The target is a C-type lysozyme inhibitor domain-containing protein from Gammaproteobacteria, and the sequence used here may be a single domain of it. The site spans strands and adjoining loops, where acidic side chains and lysines lie among isoleucines and tyrosines. The binder is a nanobody, numbered sequentially along its chain. All structures and effects on binding described here are computed, not measured.

Target sequence: MADEVTHTQYACDDSKTLDVVYIGDYAVIQQMDELIPMKRAVSGSGMRYVPLNKDYIYELWGKGSNMNLSTYDGKKNEDILSNCKP

Starting nanobody: EVQLVESGGGVVQPGRSLRLSCAASGFTIRYTIMHWVRQAPGKGLEWIGNILLSGSTNYNPSLKSLVTISRDDSTNTLYLQMNSLRAEDTAIYYCAKPRGGGKLTTRVSELGYWGKGTLVTVSS

A model of the two together, with the target as the first chain:
Amino acid sequence: MADEVTHTQYACDDSKTLDVVYIGDYAVIQQMDELIPMKRAVSGSGMRYVPLNKDYIYELWGKGSNMNLSTYDGKKNEDILSNCKP
Amino acid sequence: EVQLVESGGGVVQPGRSLRLSCAASGFTIRYTIMHWVRQAPGKGLEWIGNILLSGSTNYNPSLKSLVTISRDDSTNTLYLQMNSLRAEDTAIYYCAKPRGGGKLTTRVSELGYWGKGTLVTVSS
């Protein structure tokens, strides 16, 4: 059975948008001119996705249908897209 | 389209300071890891440093005391402040970014977009 593939367009704070393609345990996000593959990671509650290529600093995370995109650069966490709703 | 345009280069005396600018268009500098790189005559590319989305900076250890990277998000402009310039600082200075913006690297081979460069000549 093939994994279900879905595309969710989120509306986020500050009139920003986030497009995510979900494929089983994977997700693909678009940032600027790149598509960044991510994989579901261990989370205490909710959902968490981290990049397959560890050089990328993004983290996609959320609970229920609400998602956020943040970065961790080894020094500081920063939320770049918040309160993203389908 | 992504464009990076450096300015502020020229001839300066040793011991002086100089600030270079990099005007960015086609993307938002606030959400991009931006880099400065230089190339002295007859030498390879030398990474100077970067500025992260948070505003935190990393520098080449050999240059750390001589340079400061900053940005102005309201004008979409990256800056390089250089102090106590020496003849060995003569180089073409480039600003650059990785393709996706949020890729953490110090390797110049990972930088996908470059400006034209601005020449700094430190002449006694």
């Amino acid at each position: 059975m093939a994994d279900e593939v879905t595309h969710t367009q989120y509306a986020c704070d500050d009139s920003k948008t986030l497009d995510v393609v979900y494929i089983g345990d994977y997700a693909v996000i678009q940032q600027m001119d790149e598509l960044i593959p991510m994989k579901r990671a261990v989370s205490g509650s909710g959902m968490r996705y981290v990049p397959l290529n560890k050089d990328y600093i993004y983290e996609l995370w959320g609970k229920g249908s609400n998602m956020n995109l943040s970065t961790y650069d080894g020094k500081k966490n920063e939320d770049i897209l918040s309160n993203c709703k389908p | 389209e992504v464009q990076l345009v450096e300015s502020g280069g020229g001839v300066v005396q040793p011991g002086r300071s100089l600030r270079l600018s990099c005007a960015a268009s086609g993307f938002t500098i606030r959400y991009t890891i931006m880099h400065w790189v230089r190339q002295a005559p007859g030498k390879g590319l030398e990474w100077i440093g970067n500025i992260l989305l948070s505003g935190s900076t990393n520098y080449n250890p050999s240059l750390k005391s001589l340079v400061t990277i900053s940005r102005d998000d309201s004008t979409n402009t990256l800056y390089l402040q250089m102090n106590s310039l020496r003849a060995e600082d003569t180089a073409i200075y480039y600003c650059a970014k990785p393709r996706g913006g949020g890729k953490l690297t110090t390797r110049v081979s990972e930088l996908g977009y470059w400006g034209k460069g601005t020449l700094v000549t430190v002449s006694s």

In the starting model, CDR1 pairs Arg30 with target Glu78 and rests Tyr31 on target Ile80. In CDR2, Leu52 lies against target Asp73, while Ser54 hydrogen-bonds to that aspartate and touches target Lys76. CDR3 uses the backbone of Gly100, Gly102 and Leu104 to hydrogen-bond with target Glu34, Asp55, Ile57 and Tyr58. Each trial alters the incumbent, the best nanobody so far.

Trial 1, Ser54→Asn + Arg99→Tyr + Lys103→Phe, is predicted to bind far worse. In the incumbent, Ser54 bonds to target Asp73, Arg99 grazes target Asp33 and Glu34, and Lys103 lies along target Asp55 and Tyr56. Removing positive charges beside acidic residues is a plausible cost, but the variant cannot be placed reliably on the target, and no change can be blamed individually.

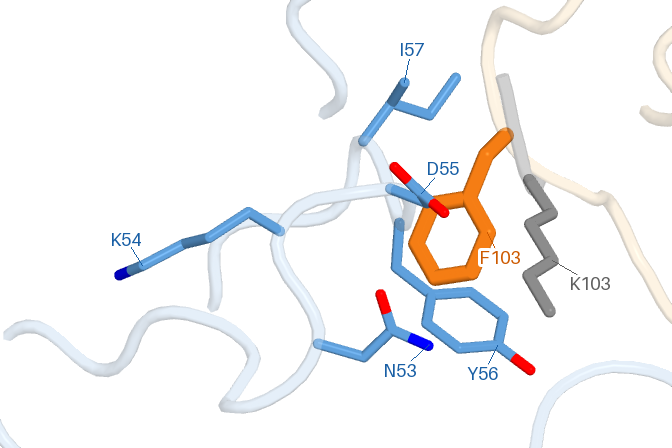
Lys103→Phe, laid onto the incumbent's pose near target Asp55 and Tyr56, with the old side chain gray, the new one orange and target residues blue. Here and below, any dashes link polar atoms that lie close in one sampled model; some don't hold up in repeat predictions, and the text doesn't count them.

Trial 2, Asn58→Ile + Arg99→Tyr + Tyr113→Asn, is computed to be strongly unfavorable. Asn58 in CDR2 only brushes target Lys75, whereas Tyr113 in CDR3 hydrogen-bonds to target Asp33. The shorter asparagine might not reach that partner, although the modelled complex is too uncertain to tell.

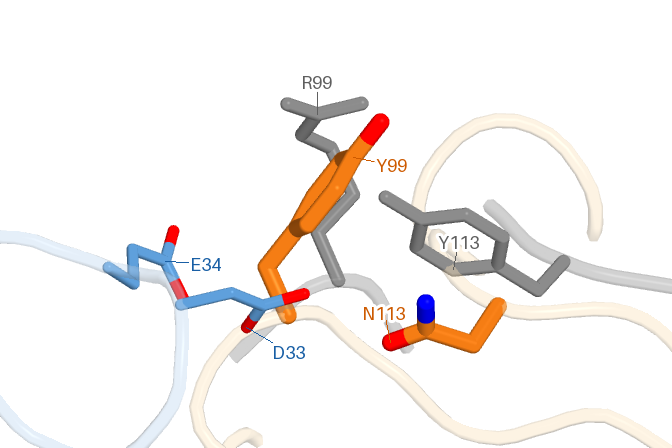
Arg99→Tyr + Tyr113→Asn beside target Asp33 and Glu34.

Trial 3, Leu53→Phe, is predicted to improve binding greatly, and the variant becomes the incumbent. Leucine at this CDR2 position only skims target Ile57, Thr71 and Ile80. Phenylalanine settles against Ile57 and Thr71, and its backbone gains a hydrogen bond to target Asp73. The broad ring probably covers nonpolar strand surface that leucine leaves loosely filled. The gain comes even though binder Arg30 now approaches the like charge of target Lys76.

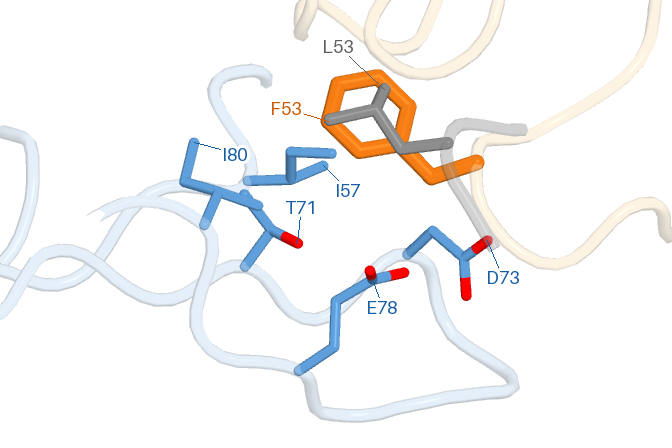
Leu53→Phe among target Ile57, Thr71, Asp73 and Ile80.

With Leu52→Pro + Gly100→Arg + Leu104→Ile, trial 4 is predicted to bind much worse. The incumbent's Leu52 touches target Asp73, and the backbones of its Gly100 and Leu104 bond to target Glu34 and Asp55, respectively. No dependable pose emerges for the variant. Each replacement narrows the conformations open to the backbone, which could distort the contacting loops.

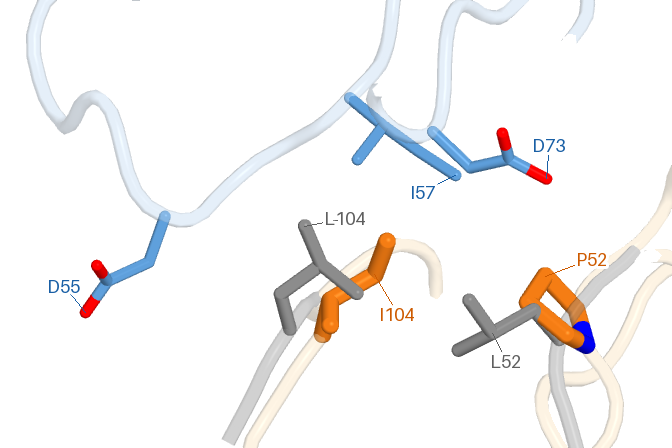
Leu52→Pro + Leu104→Ile with target Asp55, Ile57 and Asp73.

In trial 5, Arg30→Lys is predicted to impair binding. Lysine keeps the salt bridge to target Glu78 and avoids the close approach to target Lys76. Nearby, binder Phe53 gains contact with target Ile80, but the backbone hydrogen bonds that the incumbent's Phe53 and Ser54 make to target Asp73 disappear. Charge alone seems insufficient here: arginine's longer reach and flat guanidinium group may support a better arrangement of the loops.

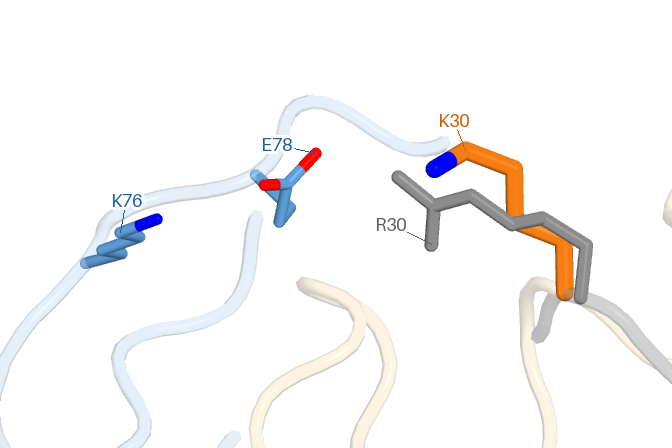
Arg30→Lys near target Lys76 and Glu78.

Trial 6, Thr28→Ser, is computed to be about neutral, and the incumbent stays. Either residue at this CDR1 position makes only glancing contact with target Met32, so threonine's extra methyl group appears to contribute little.

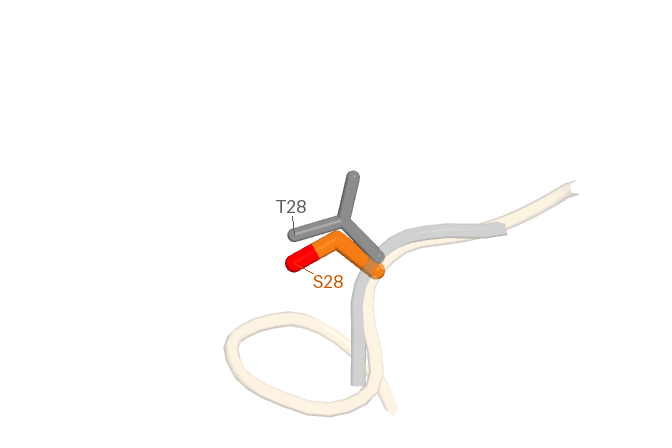
Thr28→Ser, with no target residue near enough to be drawn.

Trial 7, Tyr31→Phe + Ile33→Ala + Phe53→Leu, is predicted to impair binding severely. It takes the hydroxyl from the ring that meets target Ile80, shortens a CDR1 residue that grazes target Ile57, and removes the ring lying on target Ile57 and Thr71. The new contacts cannot be assigned with confidence. Reversing trial 3 probably contributes, while the effects of the CDR1 changes remain unresolved.

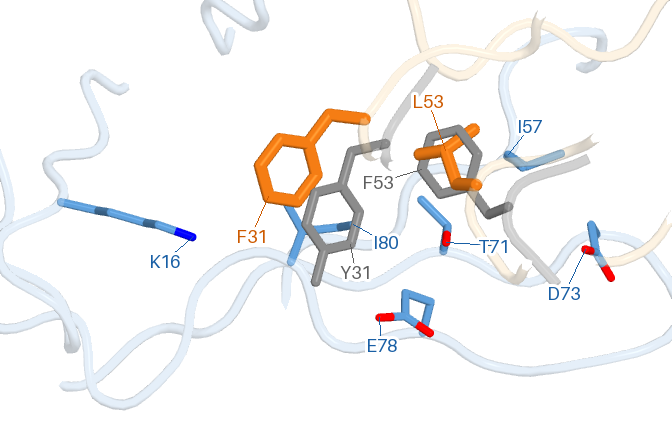
Tyr31→Phe + Phe53→Leu with target Ile57, Thr71, Glu78 and Ile80.

In trial 8, Arg30→Leu + Leu52→Ser + Tyr113→Arg is computed to be highly unfavorable. Several contacts are gained: Ser52 hydrogen-bonds to target Asp73, Arg113 forms a salt bridge with target Asp33 in place of tyrosine's hydrogen bond and packing, and binder Ile33 and Phe53 add nonpolar contacts. However, Leu30 has no lasting partner, so the salt bridge to target Glu78 is gone, and the backbone bonds from binder Phe53 and Ser54 to Asp73 also vanish. The new interactions apparently fail to repay what is surrendered.

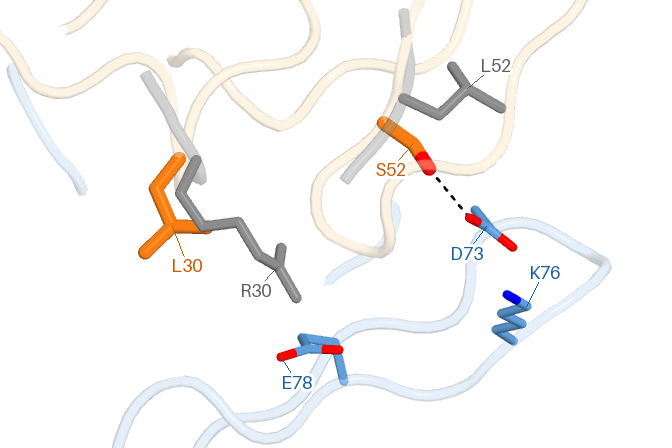
Arg30→Leu + Leu52→Ser near target Asp73, Lys76 and Glu78.

Trial 9, Ser54→Tyr + Gly101→Tyr + Leu104→Lys, is predicted to bind far worse. In the incumbent, Ser54 fits against target Asp73 and Lys76, Gly101 lightly touches target Met32 and Tyr58, and Leu104 pairs its backbone with that of target Asp55. Tyrosines may crowd the spaces these small residues occupy, but there is no trustworthy pose to confirm it.

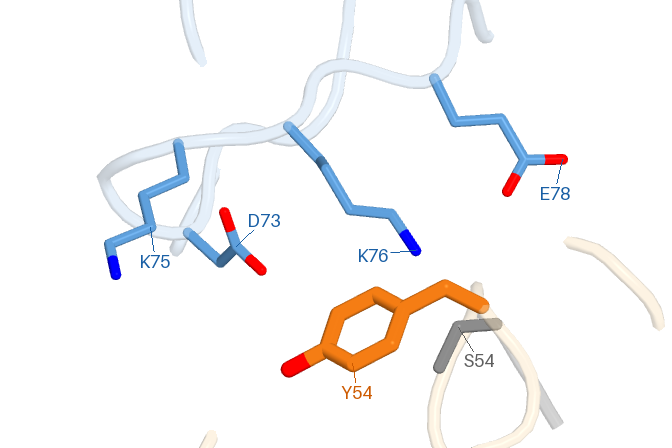
Ser54→Tyr beside target Asp73, Lys75 and Lys76.

In trial 10, Leu52→Ile is predicted to impair binding greatly. Isoleucine still touches target Asp73, but binder Phe53 and Ser54 lose their backbone bonds to it, and binder Arg30 no longer sits close to target Lys76. Moving the side-chain branch next to the backbone may shift CDR2. Even an exchange between isomers can carry a large computed penalty.

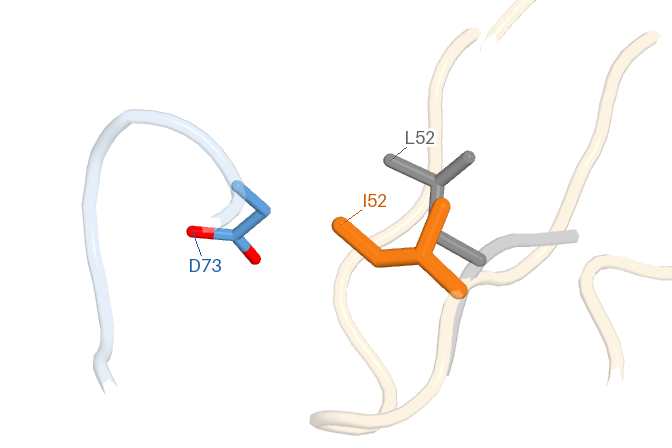
Leu52→Ile next to target Asp73.

Trial 11, Tyr31→Leu + Lys97→Thr + Gly102→Lys, is computed to be very unfavorable. Before the changes, Tyr31 rests on target Ile80, Lys97 in CDR3 scarcely reaches target Met32, and the Gly102 backbone bonds to target Tyr58 and the backbone of target Ile57. The variant's placement is uncertain, so lost aromatic packing and a disturbed CDR3 backbone both remain possible causes.

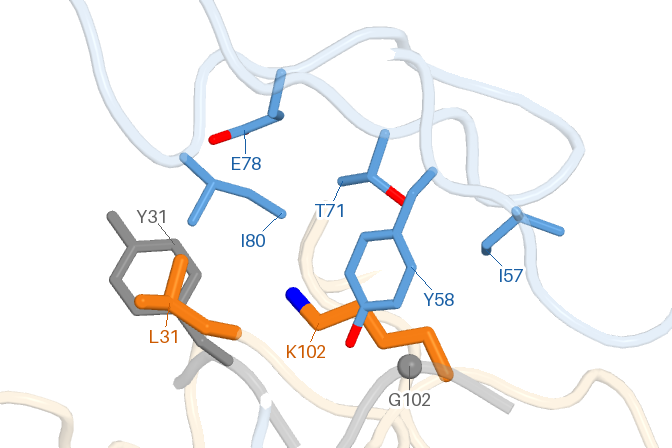
Tyr31→Leu + Gly102→Lys with target Ile57, Tyr58 and Ile80.

With Gly102→Trp alone, trial 12 is predicted to bind far worse. The incumbent's backbone pairing with target Ile57 and bond to target Tyr58 give way to a poorly defined complex. Glycine probably permits a close approach or a backbone conformation that a large side chain prevents, a reading that also fits the lysine in trial 11.

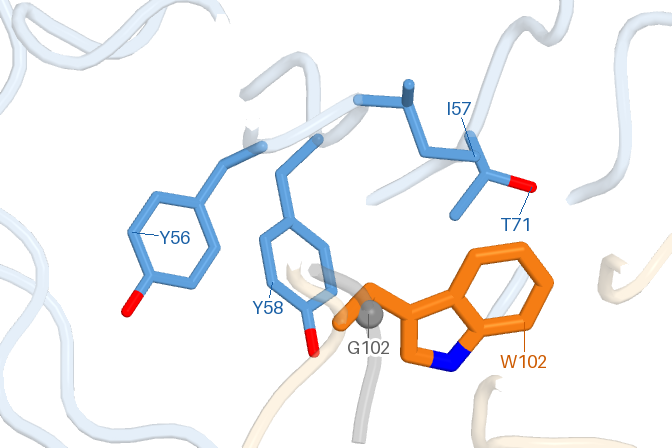
Gly102→Trp among target Tyr56, Ile57, Tyr58 and Thr71.

Trial 13, Ser56→Thr + Glu110→Asp + Gly112→Ala, is computed to be favorable, and all three changes join Phe53 in the incumbent. Thr56 in CDR2 touches target Lys75 just as serine does. In CDR3, position 112 has no stable partner before or after, while position 110, previously out of contact, now brings its negative charge near target Asp55. Backbone bonds are lost from binder Phe53 and Ser54 to target Asp73, and from binder Gly100 to target Glu34. These contacts do not explain the gain, and they caution against blaming earlier setbacks solely on the Asp73 backbone bonds.

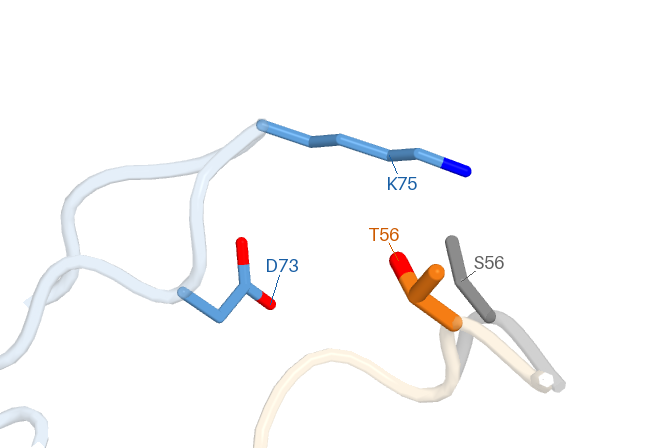
Ser56→Thr near target Asp73 and Lys75.

Trial 14, Ile29→Phe + Gly100→Ala + Thr106→Asp, is predicted to bind better, and the whole set is carried forward. The incumbent's Gly100 bonds through its backbone to target Asp33. Ala100 bonds instead to target Glu34 and nestles against both Glu34 and target Tyr58. Binder positions 29 and 106 make no persistent target contact in either design, and Thr56 loses touch with target Lys75. A methyl group filling a small gap is an attractive explanation, although the alanine is not tested alone.

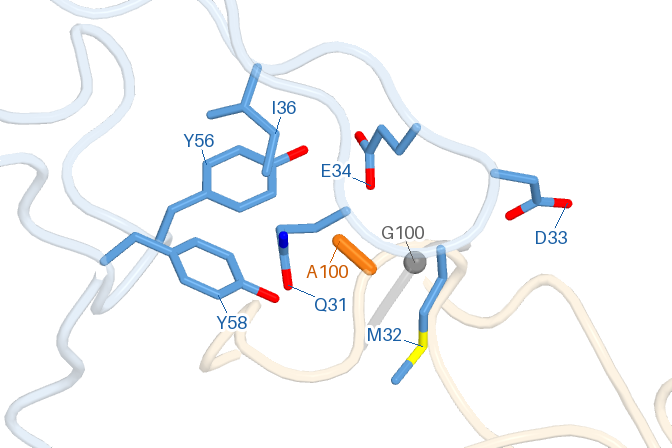
Gly100→Ala among target Asp33, Glu34 and Tyr58.

In trial 15, Ser54→Phe + Lys103→Asp + Leu104→Asp is predicted to impair binding severely. It removes the hydroxyl that bonds to target Asp73, and puts carboxylates where Lys103 meets target Asp55 and Tyr56 and where Leu104 meets target Ile57. The variant has no reliable binding geometry, but crowding in CDR2, repulsion from Asp55 and lost nonpolar contact are all reasonable suspects.

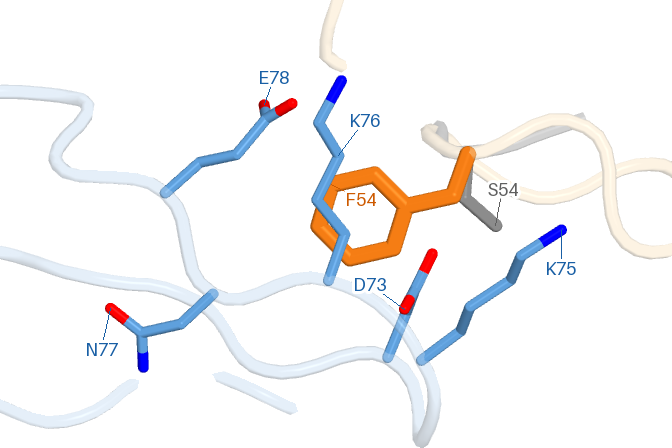
Ser54→Phe, laid onto the incumbent's pose near target Asp73, Lys75 and Lys76.

Trial 16, Leu52→Phe, is computed to be unfavorable. The ring keeps leucine's contact with target Asp73 and also reaches target Ile57. At the same time, binder Leu104 loses its own contact with Ile57, and binder Ser54 and Arg30 draw away from target Lys76. The larger residue seems to displace existing packing. Together with trial 10, this suggests that leucine's particular shape matters more than hydrophobicity alone.

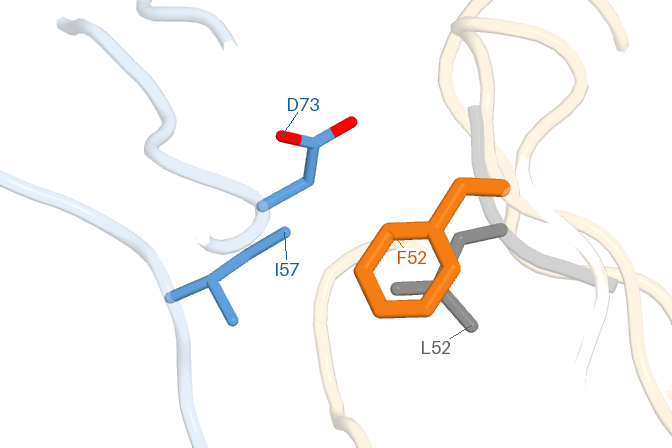
Leu52→Phe with target Ile57 and Asp73.

The best design overall comes from trial 14 and is predicted to bind far better than the starting nanobody. It carries Ile29→Phe + Leu53→Phe + Ser56→Thr + Gly100→Ala + Thr106→Asp + Glu110→Asp + Gly112→Ala. Its interface is modelled with confidence and includes salt bridges from binder Arg99 to target Asp33 and from binder Arg107 to target Asp55.

Final nanobody: EVQLVESGGGVVQPGRSLRLSCAASGFTFRYTIMHWVRQAPGKGLEWIGNILFSGTTNYNPSLKSLVTISRDDSTNTLYLQMNSLRAEDTAIYYCAKPRAGGKLTDRVSDLAYWGKGTLVTVSS

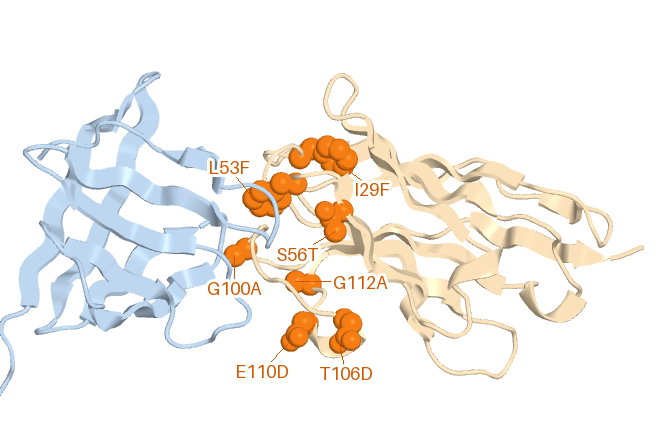
The whole final complex, with the target pale blue, the binder pale orange and side chains that differ from the start shown as orange spheres.

Against this target, the predictions favor closely fitted nonpolar contact around target Ile57, Thr71 and Ile80, with polar or positive partners for the surrounding carboxylates. The clearest evidence comes from single changes in the binder: phenylalanine is preferred to leucine at 53, leucine to isoleucine or phenylalanine at 52, arginine to lysine at 30, and glycine to tryptophan at 102. Contacts and combined changes give more tentative support to binder Tyr31, a small hydrogen-bonding residue at 54, alanine at 100, Lys103 and Leu104 along the paired backbone, and Arg99, Arg107 and Tyr113 facing target aspartates.

The predictions argue against bulk where the binder's backbone meets the target, especially at 102, and less certainly against large residues at 54 or acidic ones at 103 and 104. They favor added packing that preserves the fit of the neighboring loops, since a new contact can cost more than it brings.